User: The target is the Trm112 family protein from a Nitrosopumilales archaeon: MRRSMLDILACPIDKYYPLELIEIDTAEDKIIKENVIKEGILFCSQCSRFYPIIEEIPVMLPDELRDKEKDIQFLQKWQEKIPSKIIKNGNPWHL

The starting antibody Fv, numbered sequentially along each chain, is: VH: QVQLVESGGGLIQPGGSLRLSCAASGFTFRLYFMSWVRQAPGKGLEWVSVIYFFAITYYADSVKGRFTISRDNSKNTLYLQMNSLRAEDTAVYYCARFDDDVLGLAYWGQGTLVTVSS VL: QSALTQPPSASGSPGQSVTISCTGTSSDPVLFKYLSWYQQHPGKAPKLMIYEASYRPSGVPDRFSGSKSGNTASLTVSGLQAEDEADYYCSSFNRGLQGVVFGGGTKLTVL

Predicted complex (target, then binder):
């Protein structure tokens, strides 16, 4: 995900803007000559929903289409880099 | 090279249903937002809908509740399901790729005509 | 109502410059940061001519230029040629819709 996407993305549930970006793993994309977020989180401060960024793609889905097991595994994998407000109190689920 | 090819347009009566398809090639389809834009004969461009990487969708008010955008990333295909069609839905429908490097519609298909008439 | 307003027509003679305006009524800060211009010839798909108010995609002639000031963006076509006769649309992102908005279009006539 490119950082410029923060200018346009809103929470898919409540349309809150801007989303908070938590960067976990970044790299330079040699084609576009910009840093991209490989792994991270988009967080809505209004509804406390988090949206994992996996392999550059934010998992922006409504709750009923989310995969709880994959989301929990993501939080466990990166727990030391994820703020406690997401780890302890994030929606739709948390650790 | 990027290609977008629309299909499924035609003549339909008011109240009818029609499904448009857009075949995409020359790029990694799942990494892009996709959009439908329409143009009534002799009129300007009107944005219809956008779909994000998977299933997050937004619609223009004029089509909300009647049209459904969807995509199949395994087939590199974008869809527009149009229900409860009205005469004012008569237009050329374009498939377009939203590029995040320009934050705009950099690539367009050639369009498919939908005519809603008795 | 459209958030972007264009004059319905513009004209100029070959070799002259013509400027087409696009005026916004929105206070959204992204409206003019990500403003684009599209050219459309009859029976053809629109072509992206300008993005981010002033940048040209590869393959667009440098006689097409974009600028912005306040709530107005401008497309200038210098060295006007017969093939520049087309419809021109400004466009931007509308955060409230999470989608694209278009101006009403300007028909450019080469005299």
């Amino acid at each position: 995900m490119r950082r410029s996407m923060l200018d346009i993305l809103a929470c898919p549930i409540d349309k809150y803007y801007p989303l908070e970006l938590i960067e976990i793993d970044t790299a330079e994309d040699k084609i576009i000559k910009e840093n991209v977020i490989k792994e991270g989180i988009l967080f809505c401060s209004q509804c406390s929903r988090f949206y994992p960024i996996i392999e550059e793609i934010p998992v922006m889905l409504p709750d009923e289409l989310r995969d709880k097991e994959k989301d929990i595994q993501f939080l466990q994998k990166w727990q030391e880099k994820i703020p406690s407000k997401i780890i302890k109190n994030g929606n739709p689920w948390h650790l | 090279q990027v290609q977008l090819v629309e299909s499924g347009g035609g003549l339909i009566q008011p109240g009818g249903s029609l499904r448009l398809s857009c075949a995409a090639s020359g790029f990694t389809f799942r990494l892009y937002f996709m959009s439908w834009v329409r143009q009534a004969p002799g009129k300007g461009l009107e944005w219809v809908s956008v779909i994000y990487f998977f299933a997050i969708t937004y619609y223009a008010d004029s089509v909300k509740g009647r049209f459904t955008i969807s995509r199949d990333n395994s087939k590199n295909t974008l869809y527009l399901q149009m229900n409860s069609l009205r005469a004012e839905d008569t237009a050329v429908y374009y498939c377009a790729r939203f590029d995040d490097d320009v934050l705009g519609l950099a690539y367009w298909g050639q369009g498919t005509l939908v005519t809603v008439s008795s | 109502q459209s958030a972007l307003t264009q004059p319905p027509s513009a004209s100029g003679s070959p070799g002259q410059s013509v400027t087409i305006s696009c005026t916004g009524t929105s206070s959204d800060p992204v409206l003019f940061k990500y403003l684009s211009w599209y050219q459309q010839h009859p029976g053809k798909a629109p072509k992206l001519m300008i993005y981010e108010a002033s940048y040209r995609p590869s393959g667009v002639p440098d006689r097409f230029s974009g600028s912005k000031s306040g709530n107005t963006a401008s497309l200038t076509v210098s060295g006007l040629q017969a093939e520049d006769e087309a419809d021109y649309y400004c466009s931007s992102f509308n955060r409230g819709l999470q989608g694209v908005v278009f101006g009403g279009g300007t028909k450019l006539t080469v005299l």

Expert: All the structures and binding changes discussed here are computed, not measured.

User: Should the heavy-chain L31W mutant, in CDR-H1, bind worse than the starting design, our first reference?

Expert: No, it is predicted to bind about the same. Leucine rests against target I57, and the larger tryptophan finds no additional partner. Elsewhere, light-chain R95 loses its hydrogen bond to target Y17. The reference stays.

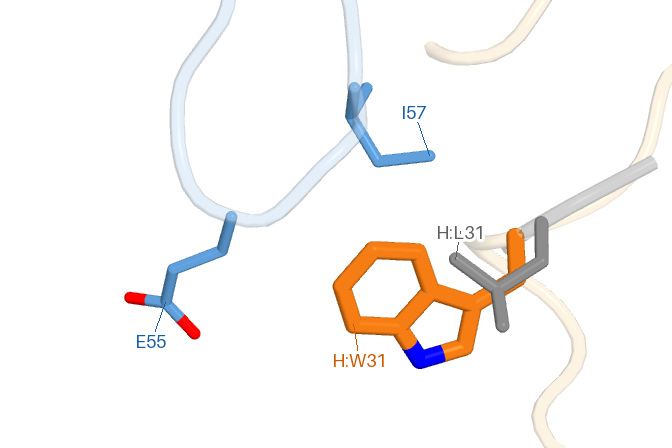
Heavy-chain L31W near target E55 and I57, with the old side chain gray, the new one orange and target residues blue, as in all close-ups. Each close-up shows one of several predicted models, with close polar atoms joined by dashes; the description keeps to bonds found in a majority of the models.

User: Does heavy-chain D100G + light-chain F93Y reduce affinity?

Expert: Yes, predicted affinity falls. In CDR-H3, D100 touches target M5 and makes a backbone hydrogen bond with target R2, while F93 in CDR-L3 lies against target I8. Glycine may loosen its loop, and tyrosine adds a hydroxyl near a nonpolar contact. The mutant has no reliable pose, however, so either replacement could be responsible.

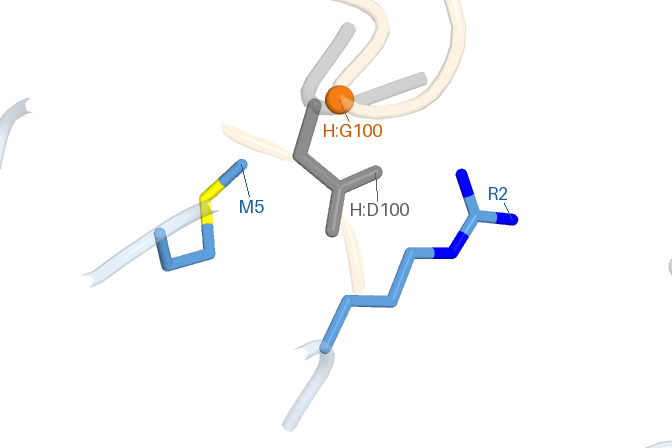
Heavy-chain D100G beside target R2 and M5.

User: Rate heavy-chain I56Y + Y58V, both in CDR-H2, as positive, negative or null for affinity.

Expert: Null, by prediction. I56 contacts target P12, M60 and L61. Tyrosine gives up L61 but reaches target A10 and hydrogen-bonds to its backbone. Y58 only grazes the target, and valine there makes no lasting contact. Meanwhile, heavy-chain F53 takes over target L9 from heavy-chain Y52. Gains and losses may cancel, and the reference is unchanged.

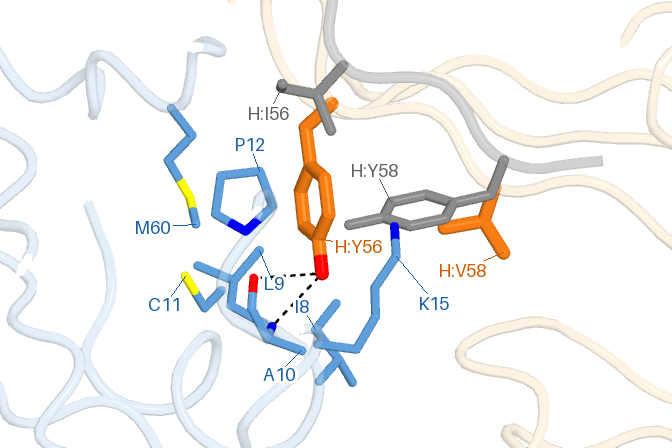
Heavy-chain I56Y + Y58V with target I8, L9, A10, C11, P12, K15 and M60.

User: Can heavy-chain F53L + light-chain Y34F out-bind the reference?

Expert: No, it is predicted to fall far short, and no dependable pose emerges. F53 in CDR-H2 lies against target I57 and P58, and Y34 in CDR-L1 hydrogen-bonds to target D7. Leucine lacks the broad ring of the first, and phenylalanine lacks the hydroxyl of the second. Either loss could matter.

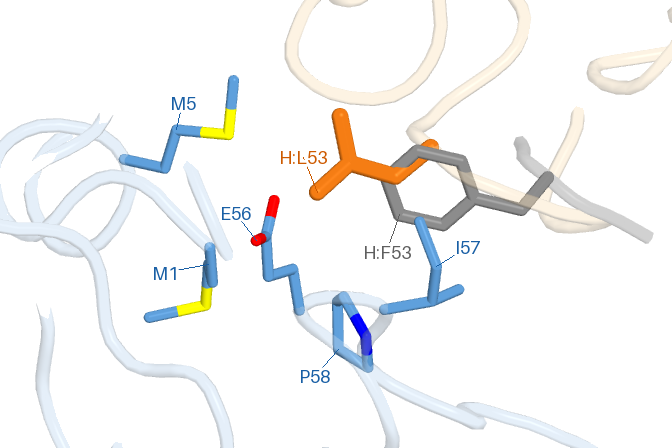
Heavy-chain F53L among target M1, M5, E56, I57 and P58.

User: True or false: heavy-chain D100E makes a weaker binder.

Expert: False, it is modelled as stronger. Aspartate has a backbone hydrogen bond with target R2 and touches target M5. Glutamate keeps the charge, hydrogen-bonds to the R2 backbone and lies along target M1, R2 and M5. Its extra methylene probably gives it the reach to fit this stretch. This mutant becomes the reference.

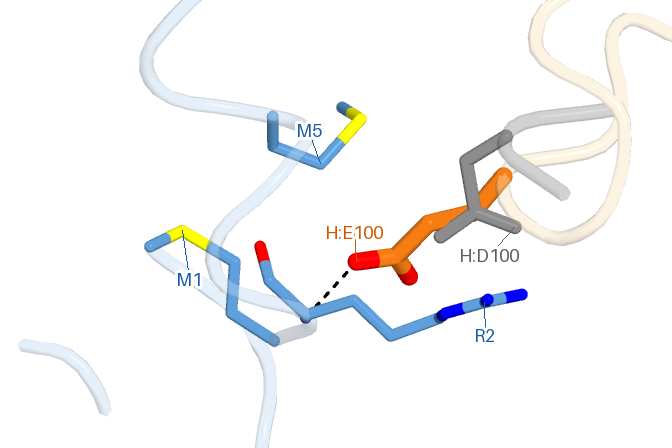
Heavy-chain D100E beside target M1, R2 and M5.

User: I'm tempted to drop heavy-chain Y58L + light-chain K33P. Would that mean missing a better binder?

Expert: No, drop it; predicted binding declines. Leucine loses the faint contacts of Y58 with target C11, P12 and K15. In CDR-L1, proline removes the salt bridge from K33 to target D7, and light-chain V30 loses D7 too. The missing charge pair is a plausible cause, though it is not tested alone.

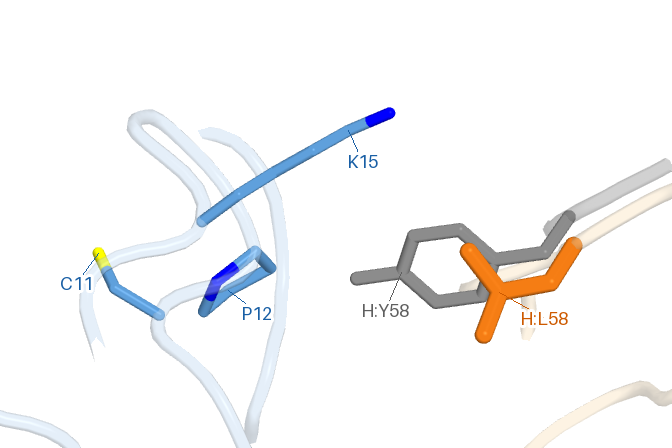
Heavy-chain Y58L near target C11, P12 and K15.

User: Should heavy-chain L103M, in CDR-H3, bind worse than the reference?

Expert: No, it should bind better, according to the prediction. Leucine contacts only target S4, whereas methionine reaches S4, M5 and I8 on the same helix. Heavy-chain F98 also picks up target M5. A longer, unbranched side chain seems to follow this largely nonpolar surface more closely. L103M joins the reference.

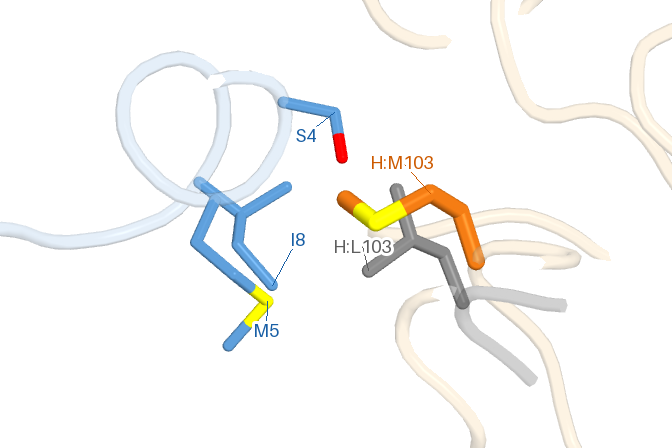
Heavy-chain L103M with target S4, M5 and I8.

User: Does heavy-chain E100V reduce affinity?

Expert: Yes, computed affinity drops sharply. Valine still touches target R2 and M5 and adds S4, but the hydrogen bond to the R2 backbone disappears. Heavy-chain F98 loses target M5, and heavy-chain M103 loses S4 and M5. New contacts, including a salt bridge from heavy-chain D101 to R2, do not compensate. A short, branched, nonpolar residue apparently fits poorly here.

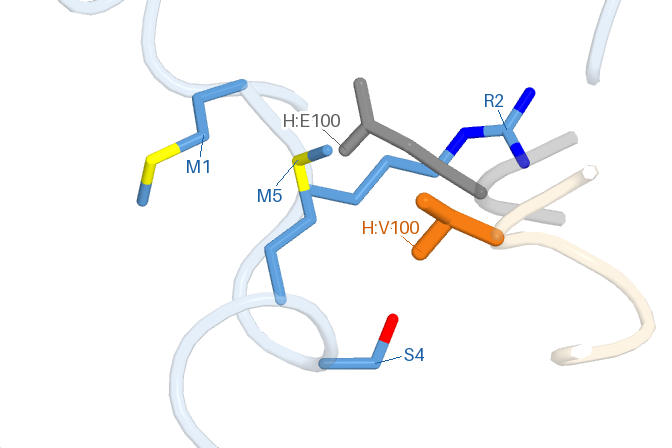
Heavy-chain E100V beside target M1, R2, S4 and M5.

User: Is heavy-chain Y52V + light-chain Q98M positive, negative or null?

Expert: Positive, the prediction says. In CDR-H2, valine nearly gives up tyrosine's contact with target L9. In CDR-L3, glutamine only skims target I8 and A10, while methionine settles against A10 and K15.

The pose shifts. Heavy-chain Y58 hydrogen-bonds to the target A10 backbone, light-chain L97 pairs backbone to backbone with target I8, and heavy-chain F53 gains target M5. Heavy-chain L31, F33 and I56 lose target I57, L9 and P12, respectively. The new seating may explain the gain, but neither replacement can claim it alone. Both enter the reference.

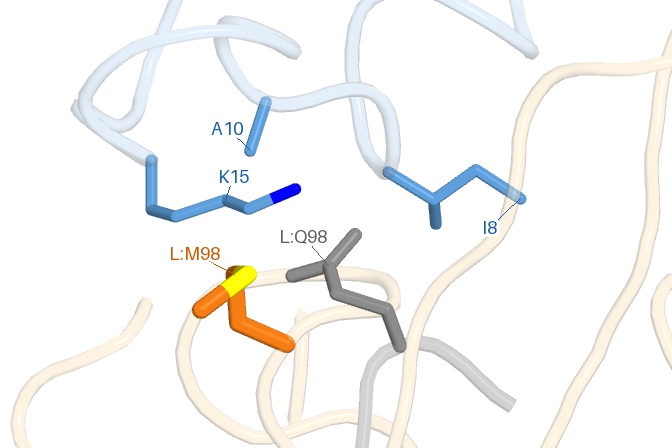
Light-chain Q98M with target I8, A10 and K15.

User: Can light-chain D28M, in CDR-L1, beat the reference?

Expert: No, its predicted binding is much weaker. Aspartate only brushes target Y17, and methionine has no stable contact. Light-chain V30 loses target D7, light-chain M98 loses target A10, and heavy-chain M103 loses target M5. So faint a direct contact hardly explains the drop; perhaps aspartate helps shape its loop.

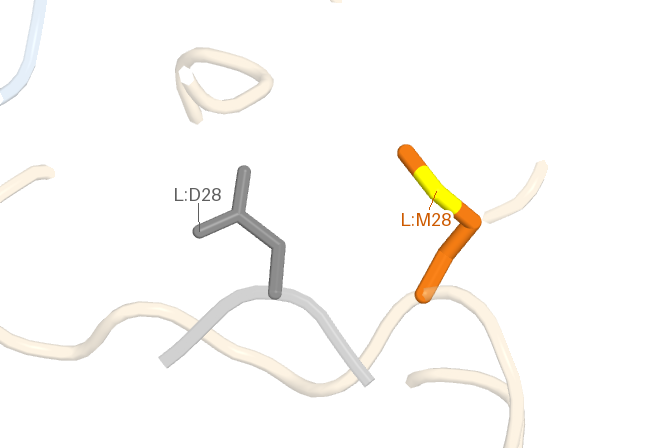
Light-chain D28M, with the old binder laid onto the new pose and no target residue close enough to draw.

User: True or false: heavy-chain F53G + light-chain M98Q weakens binding.

Expert: True, and by a wide predicted margin. F53 spans target M5, L9, I57 and P58, whereas glycine scarcely reaches the last two. Restoring glutamine at light-chain 98 loses target A10 and leaves only a trace of contact with K15. Heavy-chain R30 and L31 gain target I57 as heavy-chain F54 loses it. Two nonpolar contacts are stripped back together, and both probably contribute.

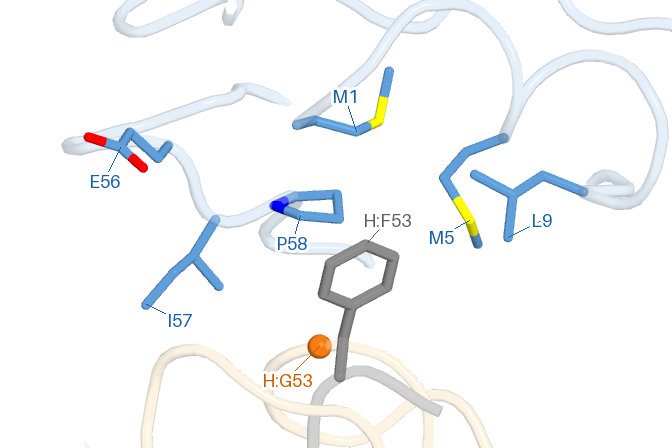
Heavy-chain F53G among target M1, M5, L9, E56, I57 and P58.

User: If I discard heavy-chain I56Y + light-chain G96R, do I miss a better binder?

Expert: No, it is expected to bind far worse. Tyrosine keeps isoleucine's contact with target M60 and adds P12. G96 in CDR-L3 sits just within reach of target D7, I8 and Y17, but arginine holds none of them. The pose moves, breaking the hydrogen bonds from heavy-chain Y58 and light-chain L97 to the target backbone. Arginine may disturb a turn that suits glycine, but I56Y could also be responsible, since its earlier neutral result came with Y58V and a different reference.

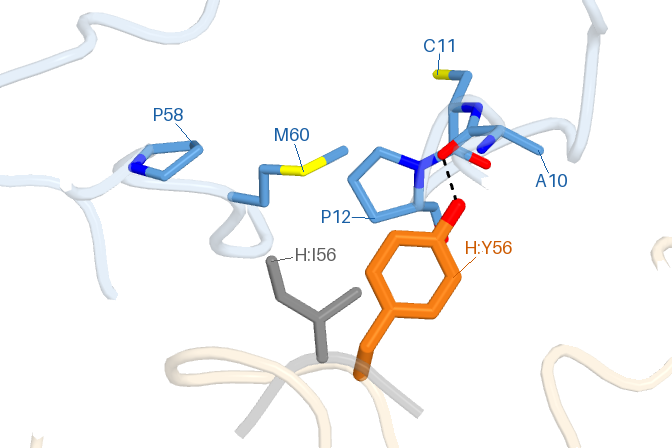
Heavy-chain I56Y with target A10, C11, P12, P58 and M60.

User: Should heavy-chain E100D bind worse than the reference?

Expert: Yes, far worse in the prediction. Glutamate now forms a salt bridge with target R2 and lies against R2 and M5, while aspartate hardly reaches either. Light-chain L97 also loses target I8, and light-chain M98 loses target K15. The charge is unchanged, so length appears to matter, in agreement with the earlier D100E result.

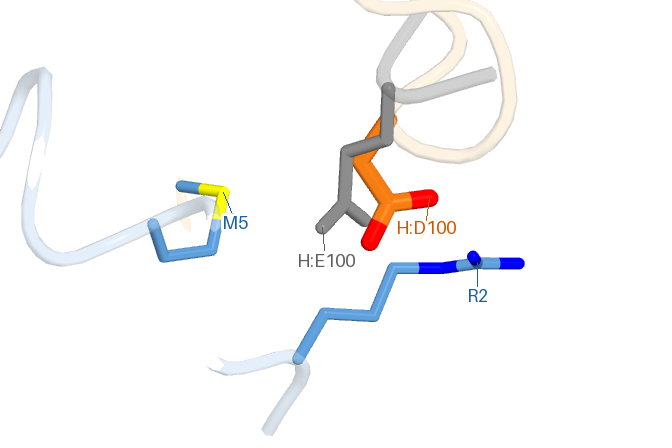
Heavy-chain E100D beside target R2 and M5.

User: Does heavy-chain F53Y + F98L lower affinity?

Expert: Yes, modelled affinity falls steeply. Tyrosine retains target M5, L9 and P58 but loses I57. In CDR-H3, leucine gives up the contact of F98 with target I8, and light-chain M98 again loses target K15. The cost could come from a hydroxyl in a nonpolar patch, the missing ring at heavy-chain 98, or both.

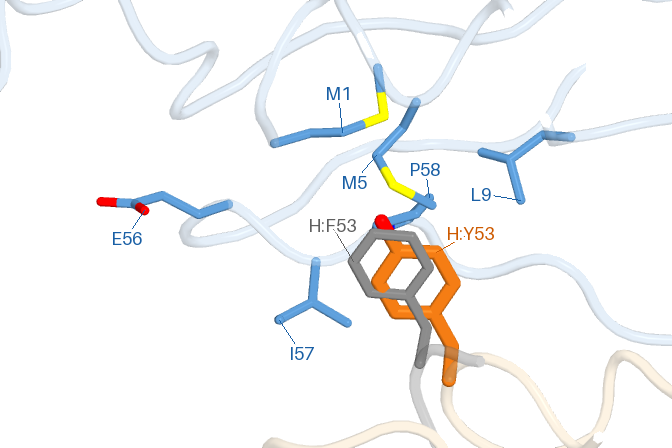
Heavy-chain F53Y among target M1, M5, L9, E56, I57 and P58.

User: How would you rate light-chain Y55K + N94A: positive, negative or null?

Expert: Positive, as computed. Neither position, 55 in CDR-L2 or 94 in CDR-L3, makes a persistent target contact before or after. Light-chain D28, however, now rests against target Y17 and hydrogen-bonds to it. An indirect adjustment of the loops is possible, but the contacts do not show which replacement helps. Both are carried into the reference.

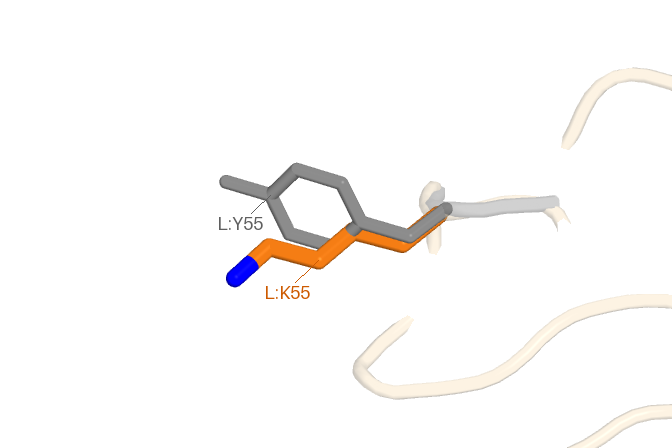
Light-chain Y55K, with no target residue close enough to draw.

User: Can heavy-chain I56V + light-chain V100W out-bind the reference?

Expert: No, it is predicted to bind much more weakly. Valine keeps isoleucine's contact with target M60. In CDR-L3, V100 has no regular partner, while tryptophan reaches target I8. The pose shifts, and heavy-chain Y58 gains a hydrogen bond to the I8 backbone but stops resting on target A10. Heavy-chain D101 loses its salt bridge to target R2, and light-chain D28 its hydrogen bond to target Y17. Crowding by tryptophan is plausible, though the valine may contribute.

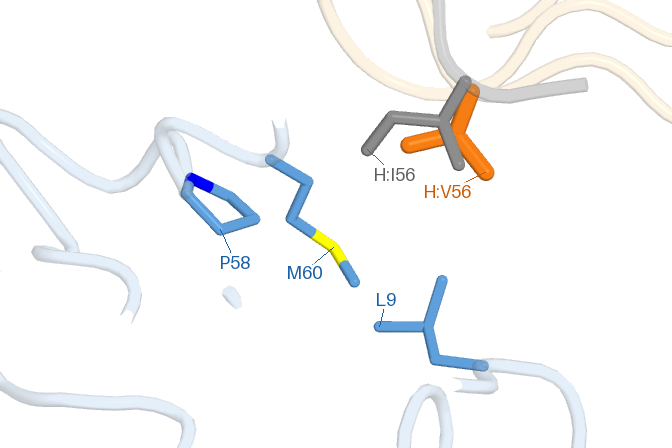
Heavy-chain I56V near target L9, P58 and M60.

User: Which design is best overall?

Expert: The one combining heavy-chain Y52V + D100E + L103M with light-chain Y55K + N94A + Q98M. It is predicted to bind far better than the start, with a confidently modelled interface: VH: QVQLVESGGGLIQPGGSLRLSCAASGFTFRLYFMSWVRQAPGKGLEWVSVIVFFAITYYADSVKGRFTISRDNSKNTLYLQMNSLRAEDTAVYYCARFDEDVMGLAYWGQGTLVTVSS VL: QSALTQPPSASGSPGQSVTISCTGTSSDPVLFKYLSWYQQHPGKAPKLMIYEASKRPSGVPDRFSGSKSGNTASLTVSGLQAEDEADYYCSSFARGLMGVVFGGGTKLTVL

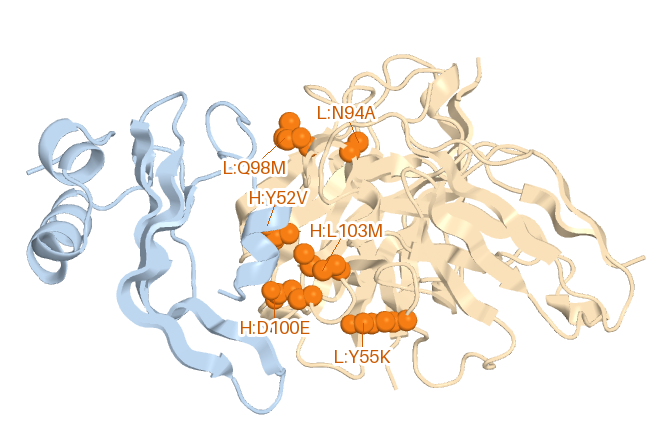
The final complex, with the target pale blue, the binder pale orange and the side chains that differ from the start as orange spheres.

User: What does this target want from a binder?

Expert: The predictions favor nonpolar cover for target M5, I8 and L9, flanked by polar partners. The clearest evidence, from single replacements, supports glutamate at heavy-chain 100 beside target R2, methionine at heavy-chain 103 against target M5 and I8, and aspartate at light-chain 28 near target Y17.

The remaining preferences rest on paired replacements or modelled contacts. On the heavy chain, F53 covers target M5, L9 and P58, F54 meets I57, I56 meets M60, and D101 pairs with R2. On the light chain, K33 and Y34 supply a salt bridge and a hydrogen bond to target D7, F93 covers I8, and M98 lies against A10 and K15. Heavy-chain Y58 and light-chain L97 hydrogen-bond to the target backbone at A10 and I8.

The predictions disfavor shortening heavy-chain E100 or putting methionine at light-chain 28. Less certainly, they argue against replacing heavy-chain F53 or F98, removing the partners of target D7, or adding bulk at light-chain 96 or 100. A new contact tends to be favored only when the surrounding interface stays well seated.